Researcher: The surface in question is one face of the HMA domain-containing protein from Burkholderiaceae, a small fold whose relatives typically carry metal ions. Two helices supply a shallow, greasy patch of alanine, glycine, leucine and valine. Charged side chains dot its rim, and nearby loops add an aspartate and a phenylalanine. The binder is a nanobody, and it covers this patch mainly with its second and third CDR loops, helped by one residue of the first.
Target sequence: MEFQIPDMSCGGCANAITRAVTGLDPEAKLDVDVAVKIVKVASTLPPERVIEVIEAAGFHPSLKR
Starting nanobody: QVQLVESGGGLVQAGGSLRLSCAASGSTSRGNIMGWYRQAPGKQRELVAAILSSGFEGYADSVKGRFTISRDNAKNTVYLQMNSLKPGDTAVYYCNLMELSKEDVFDYWGQGTQVTVSS

Structure prediction before any mutation:
């Protein structure tokens, strides 16, 4: 699953998003691209739960098709 | 600063139940994940259960159906109800609070509470 996160602007953001998602699913794999504002997530979590945890970190993700 | 105080550990026979509690003091209104990790001798610390401030729960496969995490946001306290305990659940259980922000993630840990399950 893939998310667009327009308010991801710094290097620390990648760590914050990764820690937030792996805090719920420690086997999740993430590819965070701060330059294009896209996060790819490989996880058994439903997309809506991934959105909730990224929002809890203060970001505004949207699921890409 | 966040301080975590754990309680409820102990010795129990296989098939028994225990309830762990963890009270957090000094926490903010920021989004956070609270949870329980465990570490058996000679093993790495592993996630047992986590609960997002919204109430969404995550569980390790080894405890699904047996353990239930819950949280009281008003008291800033998380609970772990452990049922159908097995000797393999023996470990030191650590409460964790992960404070989330856009720039960083801060982990807070309790001192650990021993859970021992005898056969």
């Amino acid at each position: 699953m893939e998310f667009q996160i327009p308010d991801m602007s710094c290097g620390g953001c990648a760590n914050a998003i990764t820690r937030a998602v792996t805090g719920l699913d420690p086997e999740a794999k993430l590819d965070v691209d701060v330059a294009v504002k896209i996060v790819k997530v490989a996880s058994t979590l439903p997309p809506e739960r991934v959105i909730e945890v990224i929002e809890a970190a203060g970001f505004h993700p949207s699921l890409k098709r | 600063q966040v301080q975590l105080v754990e309680s409820g550990g102990g010795l129990v026979q296989a098939g028994g139940s225990l309830r762990l509690s963890c009270a957090a003091s000094g926490s903010t209104s920021r989004g956070n994940i609270m949870g329980w990790y465990r570490q058996a001798p000679g093993k790495q610390r592993e996630l047992v259960a986590a609960i997002l401030s919204s109430g969404f729960e995550g569980y390790a496969d080894s405890v699904k159906g047996r353990f239930t995490i819950s949280r009281d946001n008003a008291k800033n306290t998380v609970y772990l109800q452990m049922n159908s305990l097995k000797p393999g659940d023996t470990a030191v259980y650590y409460c964790n609070l992960m404070e989330l922000s856009k720039e960083d993630v801060f982990d807070y840990w309790g001192q650990g509470t021993q859970v021992t399950v005898s056969s």

Modeller: Everything said here about structure or binding is a computed prediction; no assay stands behind it. Numbering runs sequentially along each chain, so it is not a standard antibody scheme. The starting design is the first incumbent.

Researcher: Round 1 combines I33W+L52Q+E103S. In the incumbent, I33 in CDR1 lies against target A20, G23, L24 and V53; L52 in CDR2 covers target E52 and V53; E103 in CDR3 only grazes target G12. Does this version improve binding?

Modeller: No, predicted binding declines, and by a wide margin. The incumbent stays. None of the three new side chains settles into a reliable modelled position. A likely reason is that a bulky tryptophan and a polar glutamine both suit a shallow, greasy patch poorly, but the edits came together, so the blame can't be divided.

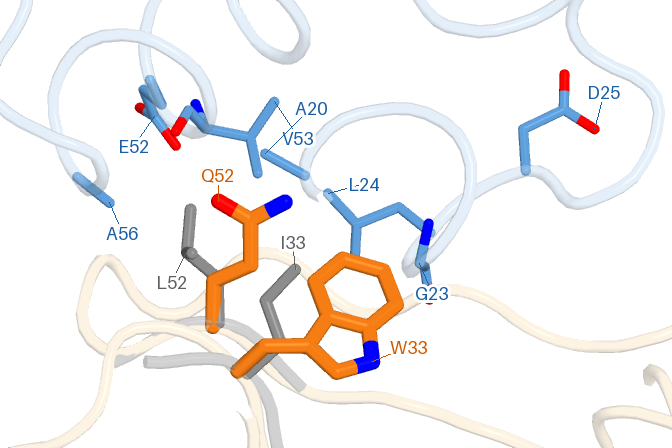
I33W and L52Q laid onto the earlier design's pose, with old side chains gray, new ones orange and target A20, G23, L24, D25, E52, V53 and A56 blue. These views use one predicted model apiece and draw its polar contacts as dashes; the text follows the consensus of the predictions, so the two can differ.

Researcher: Round 2 is D107->E alone. D107, in CDR3, forms a salt bridge with target R19. Does the longer acid give the target a stronger partner than the incumbent?

Modeller: No, a weaker one is predicted, so D107 stays. The model can't place E107 with confidence. The negative charge is kept and only the length changes, so the contacts don't explain the loss.

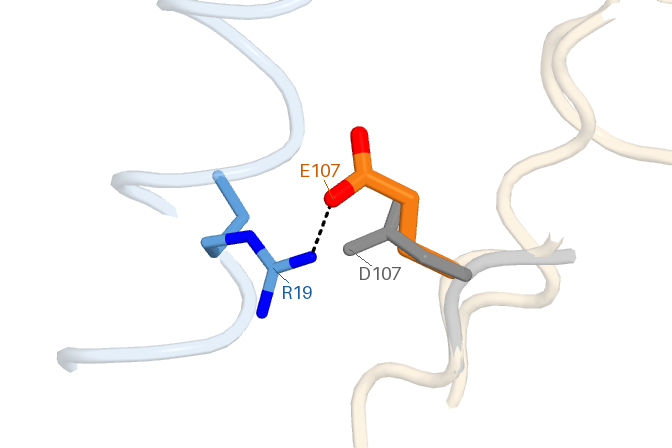
D107E beside target R19.

Researcher: Round 3 is K102->M. K102 sits in CDR3, where it makes a salt bridge with target D7, pairs backbone to backbone with target A57, and lies over target G58 and F59. Is the edit harmful or helpful to the complex?

Modeller: Harmful, by prediction, and the incumbent stays. M102 has no dependable modelled position. Methionine is long and flexible like lysine but carries no charge, so the probable cost is the attraction to target D7.

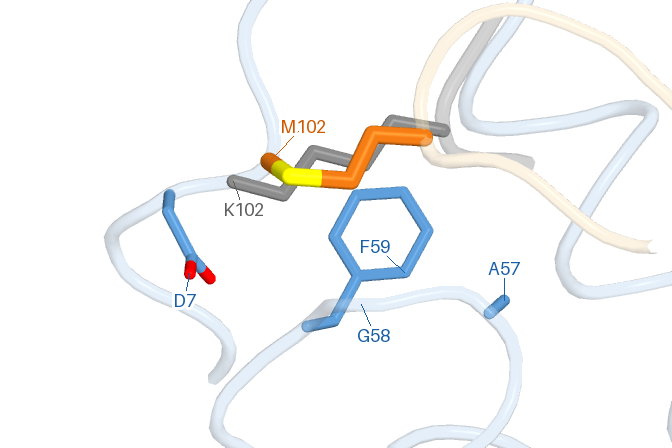
K102M near target D7, A57, G58 and F59.

Researcher: Round 4 joins F56Y+S101G+D107E. F56, in CDR2, rests on target L24, L45 and R49. S101, in CDR3, lightly brushes target A16 and A57. D107 holds target R19 by a salt bridge. Would this variant lose grip on the target?

Modeller: No, its grip is predicted to tighten. All three edits carry forward, making this the new incumbent. Y56 keeps the contacts of F56, E107 keeps the salt bridge to target R19, and G101 now also brushes target F59. Elsewhere, binder E103 gains contact with target C10, while I33 gives up target A20. The gain belongs to the set: D107->E alone looked worse in round 2, and nothing here shows which edit helps.

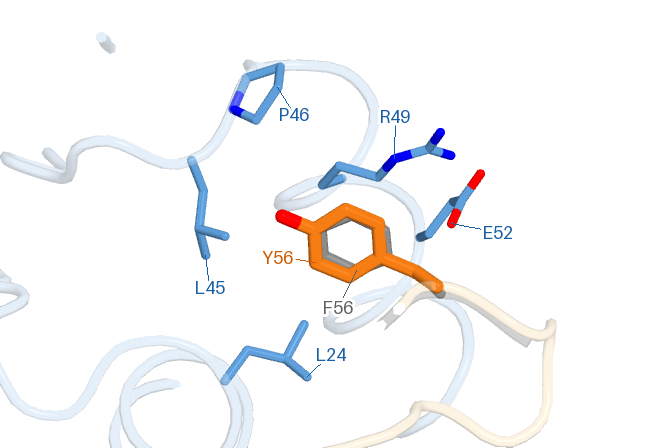
F56Y over target L24, L45, P46, R49 and E52.

Researcher: Round 5 is G31->F. G31, in CDR1, comes only marginally close to target A56. Would a large aromatic there compromise the binder's hold?

Modeller: Very likely, as the predicted loss is large. G31 stays. F31 finds no convincing place in the model. Phenylalanine puts a big ring where there was no side chain at all, so crowding is the natural suspicion.

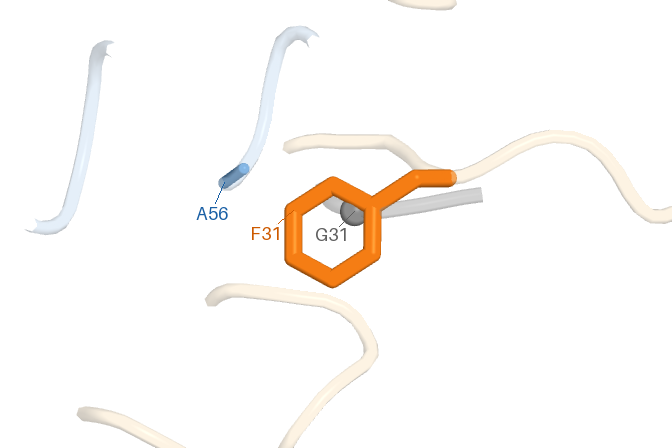
G31F near target A56.

Researcher: Round 6 is L52->E. L52 still covers target E52 and V53. Does glutamate in its place improve binding?

Modeller: No, predicted binding declines, and the incumbent keeps L52. The new side chain has no reliable modelled position. The binder's glutamate would bring a negative charge towards the target's own E52 and give up leucine's greasy surface, which probably accounts for the loss.

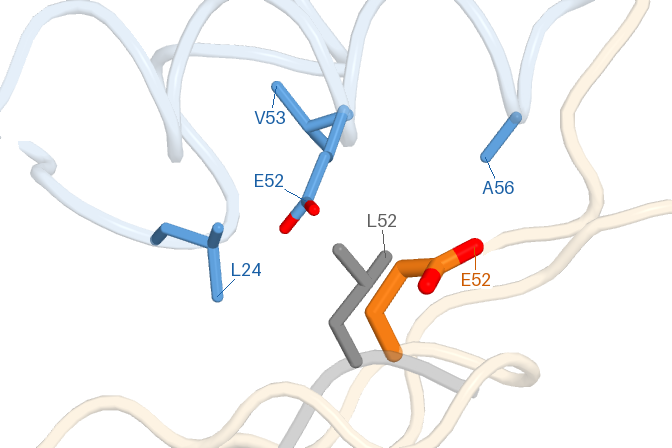
L52E near target L24, E52, V53 and A56.

Researcher: Round 7 combines A50V+E103A+E107R. A50, in CDR2, skims target G23 and L24; E103 touches target C10; E107 makes the salt bridge with target R19. Is this set a stronger partner for the target than the incumbent?

Modeller: No, a much weaker one is predicted, and none of the edits is kept. All three new side chains lack a trustworthy placement. E107->R would set a positive charge opposite the positive target R19, a plausible source of repulsion, though the other two edits may contribute.

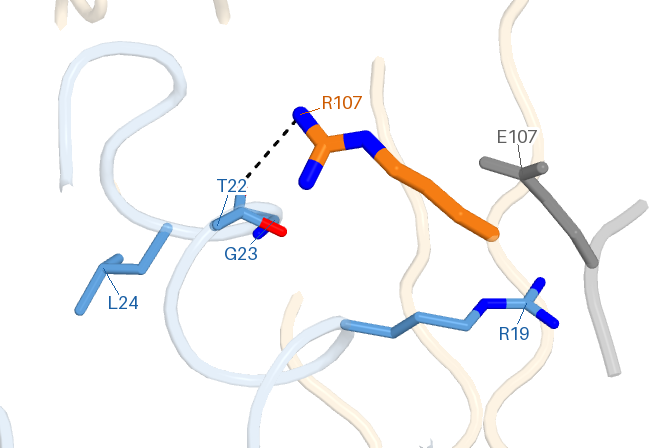
E107R near target R19, T22, G23 and L24.

Researcher: Round 8 is G101->V. G101 lightly touches target A16, A57 and F59. Is adding a branched side chain here harmful or helpful?

Modeller: Harmful, with a large predicted loss, so G101 stays. V101 can't be placed with confidence. The backbone runs close to the target here, and valine's extra bulk probably has no room.

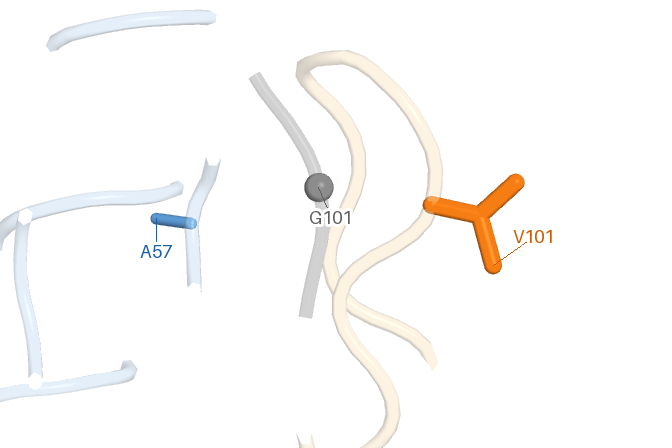
G101V near target A57.

Researcher: Round 9 is G58->T. G58, late in CDR2, has no steady contact with the target. Would the threonine variant lose grip?

Modeller: No, its grip is predicted to tighten considerably. T58 carries forward in a new incumbent. It now rests on target L24, although I33 loses its contact with target V53. Glycine has no side chain to offer, so the likely benefit is the new surface that threonine lays on that leucine.

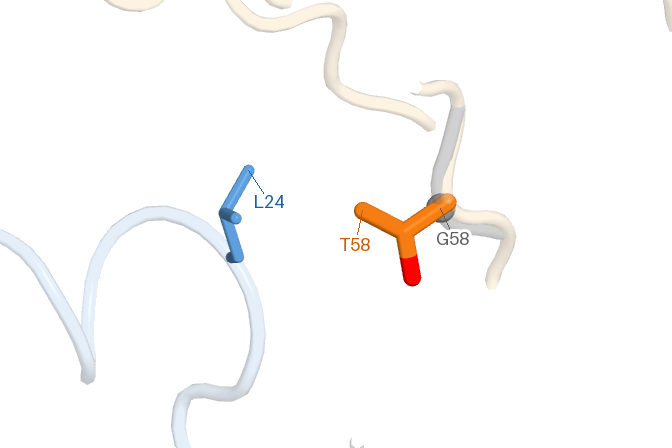
G58T beside target L24.

Researcher: Round 10 is K102->R. K102 still has its salt bridge with target D7, its backbone pairing with target A57, and its packing over target G58 and F59. Would swapping one positive side chain for another compromise the hold?

Modeller: Unlikely; the predicted hold stays about the same, and the incumbent keeps K102. R102 retains all those contacts, and its side chain adds hydrogen bonds to the backbone of target D7 and G58. The kept positive charge seems to be what matters, since the extra bonds bring no predicted gain.

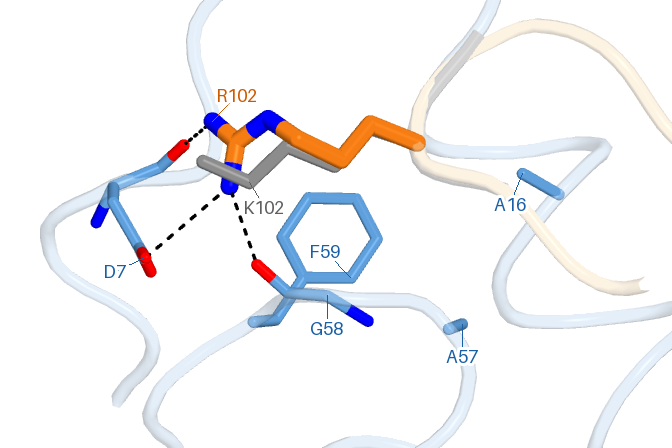
K102R near target D7, A16, A57, G58 and F59.

Researcher: Round 11 is L52->F. L52 lies against target E52 and V53. Does a larger, still greasy side chain improve binding?

Modeller: No, predicted binding declines sharply, and L52 stays. F52 has no dependable modelled position. Phenylalanine is as water-shy as leucine but bulkier and more rigid, so size is the likelier problem.

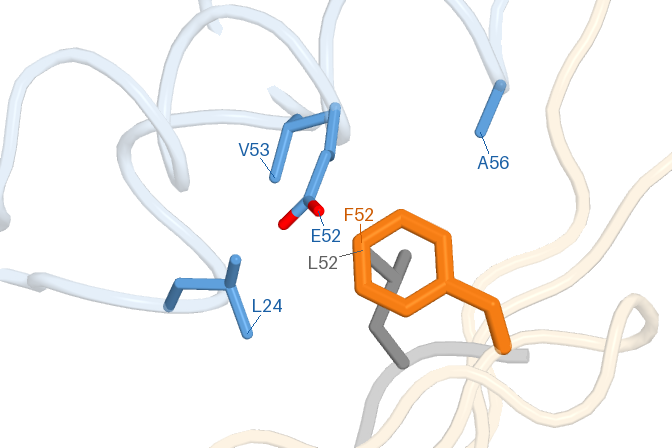
L52F near target L24, E52, V53 and A56.

Researcher: Round 12 is Y56->W. Y56 covers target L24, L45 and R49. Does the bigger aromatic make a stronger partner?

Modeller: No, a weaker one is predicted, and Y56 stays. W56 touches the same three target residues, I33 regains target V53, and the backbone of V105 gains a hydrogen bond to target R19. On contacts alone this should look no worse, so they don't explain the result. Tryptophan's extra size may carry a cost they don't show.

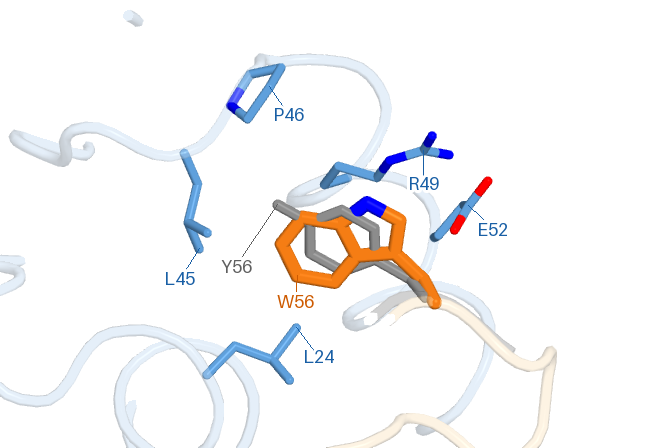
Y56W over target L24, L45, P46, R49 and E52.

Researcher: Round 13 is E57->A. E57, in CDR2, has no steady contact with the target. Is removing its charge harmful or helpful?

Modeller: Helpful, by prediction, and A57 of the binder joins the incumbent. It makes no steady contact either. Nearby, I33 regains target V53 while L52 gives it up. That exchange doesn't account for the gain, so its cause stays open.

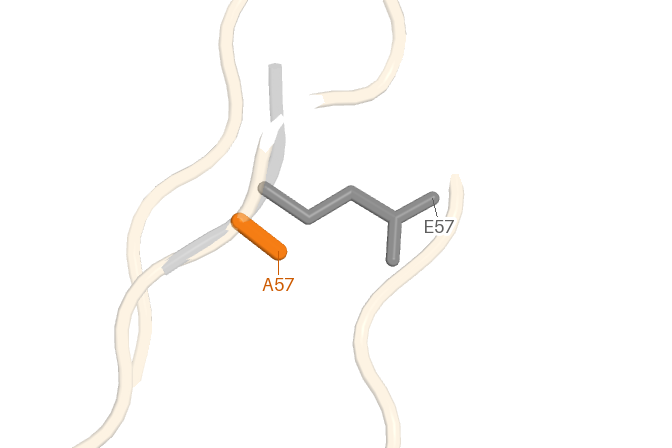
E57A, with no target residue close enough to be drawn.

Researcher: Round 14 is I33->L. I33 packs against target A20, G23 and V53. Would its leucine isomer lose grip on the target?

Modeller: Yes, its grip is predicted to loosen, so I33 stays. L33 reaches target G23 and L24 but leaves A20 and V53, while L52 picks V53 up again. The two side chains are equally greasy, so the difference probably lies in shape: isoleucine branches closer to the backbone.

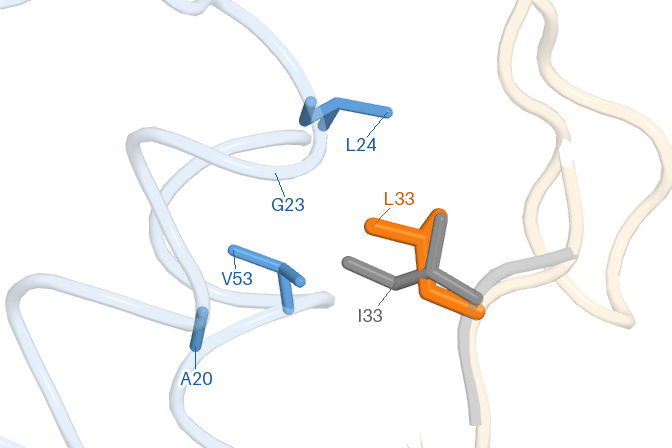
I33L near target A20, G23, L24 and V53.

Researcher: Round 15 is S54->T. S54, in CDR2, hydrogen-bonds to target E52. Would the additional methyl group compromise the hold?

Modeller: Unlikely; the predicted hold is about the same, and S54 stays. T54 keeps the hydrogen bond and also packs against target E52. L52 gains target V53 as I33 loses it. Both residues carry a hydroxyl, which fits the even result.

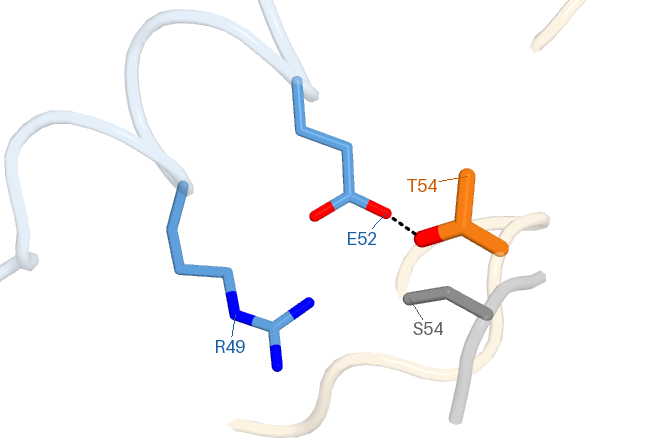
S54T near target R49 and E52.

Researcher: Round 16 is S54->D, at the same hydrogen bond to target E52. Does a negative charge here improve binding?

Modeller: No, predicted binding declines, and S54 stays. D54 forms a salt bridge with target R49, but it also sits close to target E52, which is negative too. Repulsion there probably outweighs the new attraction.

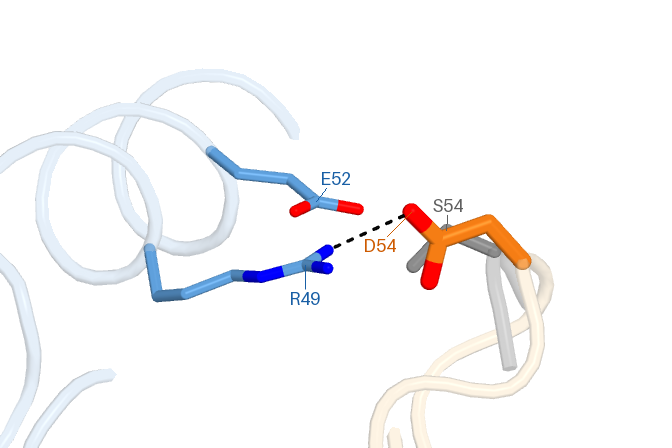
S54D between target R49 and E52.

Researcher: Round 17 is Y56->F, which removes only the hydroxyl. Y56 now rests on target L45 and R49. Is the phenylalanine version a stronger partner?

Modeller: No, an equivalent one is predicted, and the incumbent keeps Y56. F56 covers the same two target residues. The aromatic ring, common to both, seems to do the work, with the hydroxyl adding little.

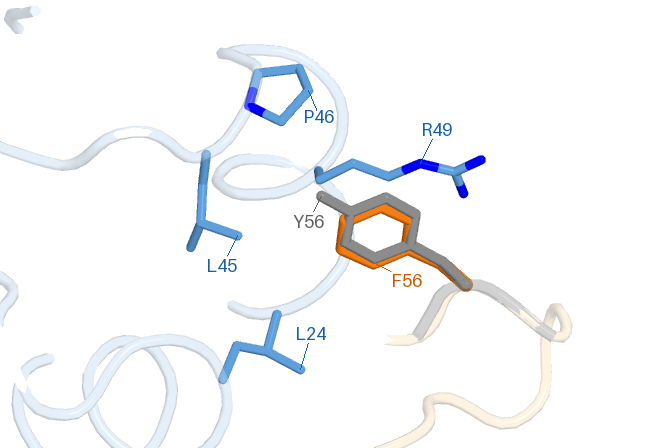
Y56F over target L24, L45, P46 and R49.

Researcher: Round 18 is K102->P. K102 packs on target D7, G58 and F59, bridges to D7, and pairs through its backbone with target A57. Is proline harmful or helpful?

Modeller: Harmful, by prediction, and K102 stays. P102 keeps only the packing on target F59. Proline has neither the positive charge nor a backbone NH, so the loss of both the salt bridge and the backbone pairing fits the decline.

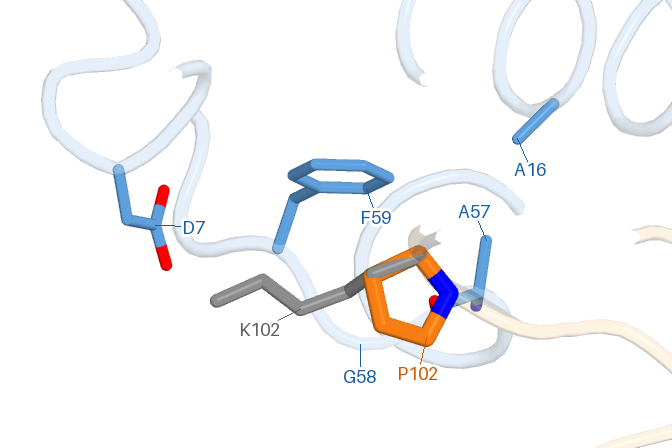
K102P near target D7, A16, A57, G58 and F59.

Researcher: Which design stands as the overall best, and what does it carry?

Modeller: The incumbent from round 13. It differs from the start by F56Y, E57A, G58T, S101G and D107E, and it is predicted to bind far better than the start.
Best design: QVQLVESGGGLVQAGGSLRLSCAASGSTSRGNIMGWYRQAPGKQRELVAAILSSGYATYADSVKGRFTISRDNAKNTVYLQMNSLKPGDTAVYYCNLMELGKEDVFEYWGQGTQVTVSS

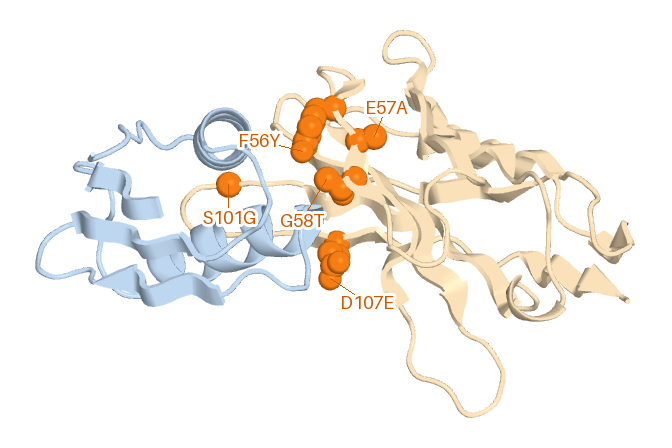
The whole final complex, with the target pale blue, the binder pale orange and the side chains that differ from the start shown as orange spheres.

Researcher: What, then, does this target want from a binder?

Modeller: The predictions favor compact, greasy side chains over the helical patch. Isoleucine at 33 does better than leucine, and leucine at 52 better than glutamate or phenylalanine. At 56 they favor a phenylalanine or tyrosine ring over tryptophan. At 58, threonine adds useful cover on target L24 where glycine offers none.

Around the rim, charge has to match. Position 102 wants a positive side chain facing target D7, lysine or arginine alike. Position 107 seems to want an acid facing target R19, though aspartate against glutamate is unsettled, and arginine was tried only alongside other edits. Position 54 suits a small hydroxyl residue beside target E52, not an acid.

Bulk is best avoided at 31 and 101, where glycine sits close to the target. Alanine at 57 is favored too, for reasons the contacts don't reveal.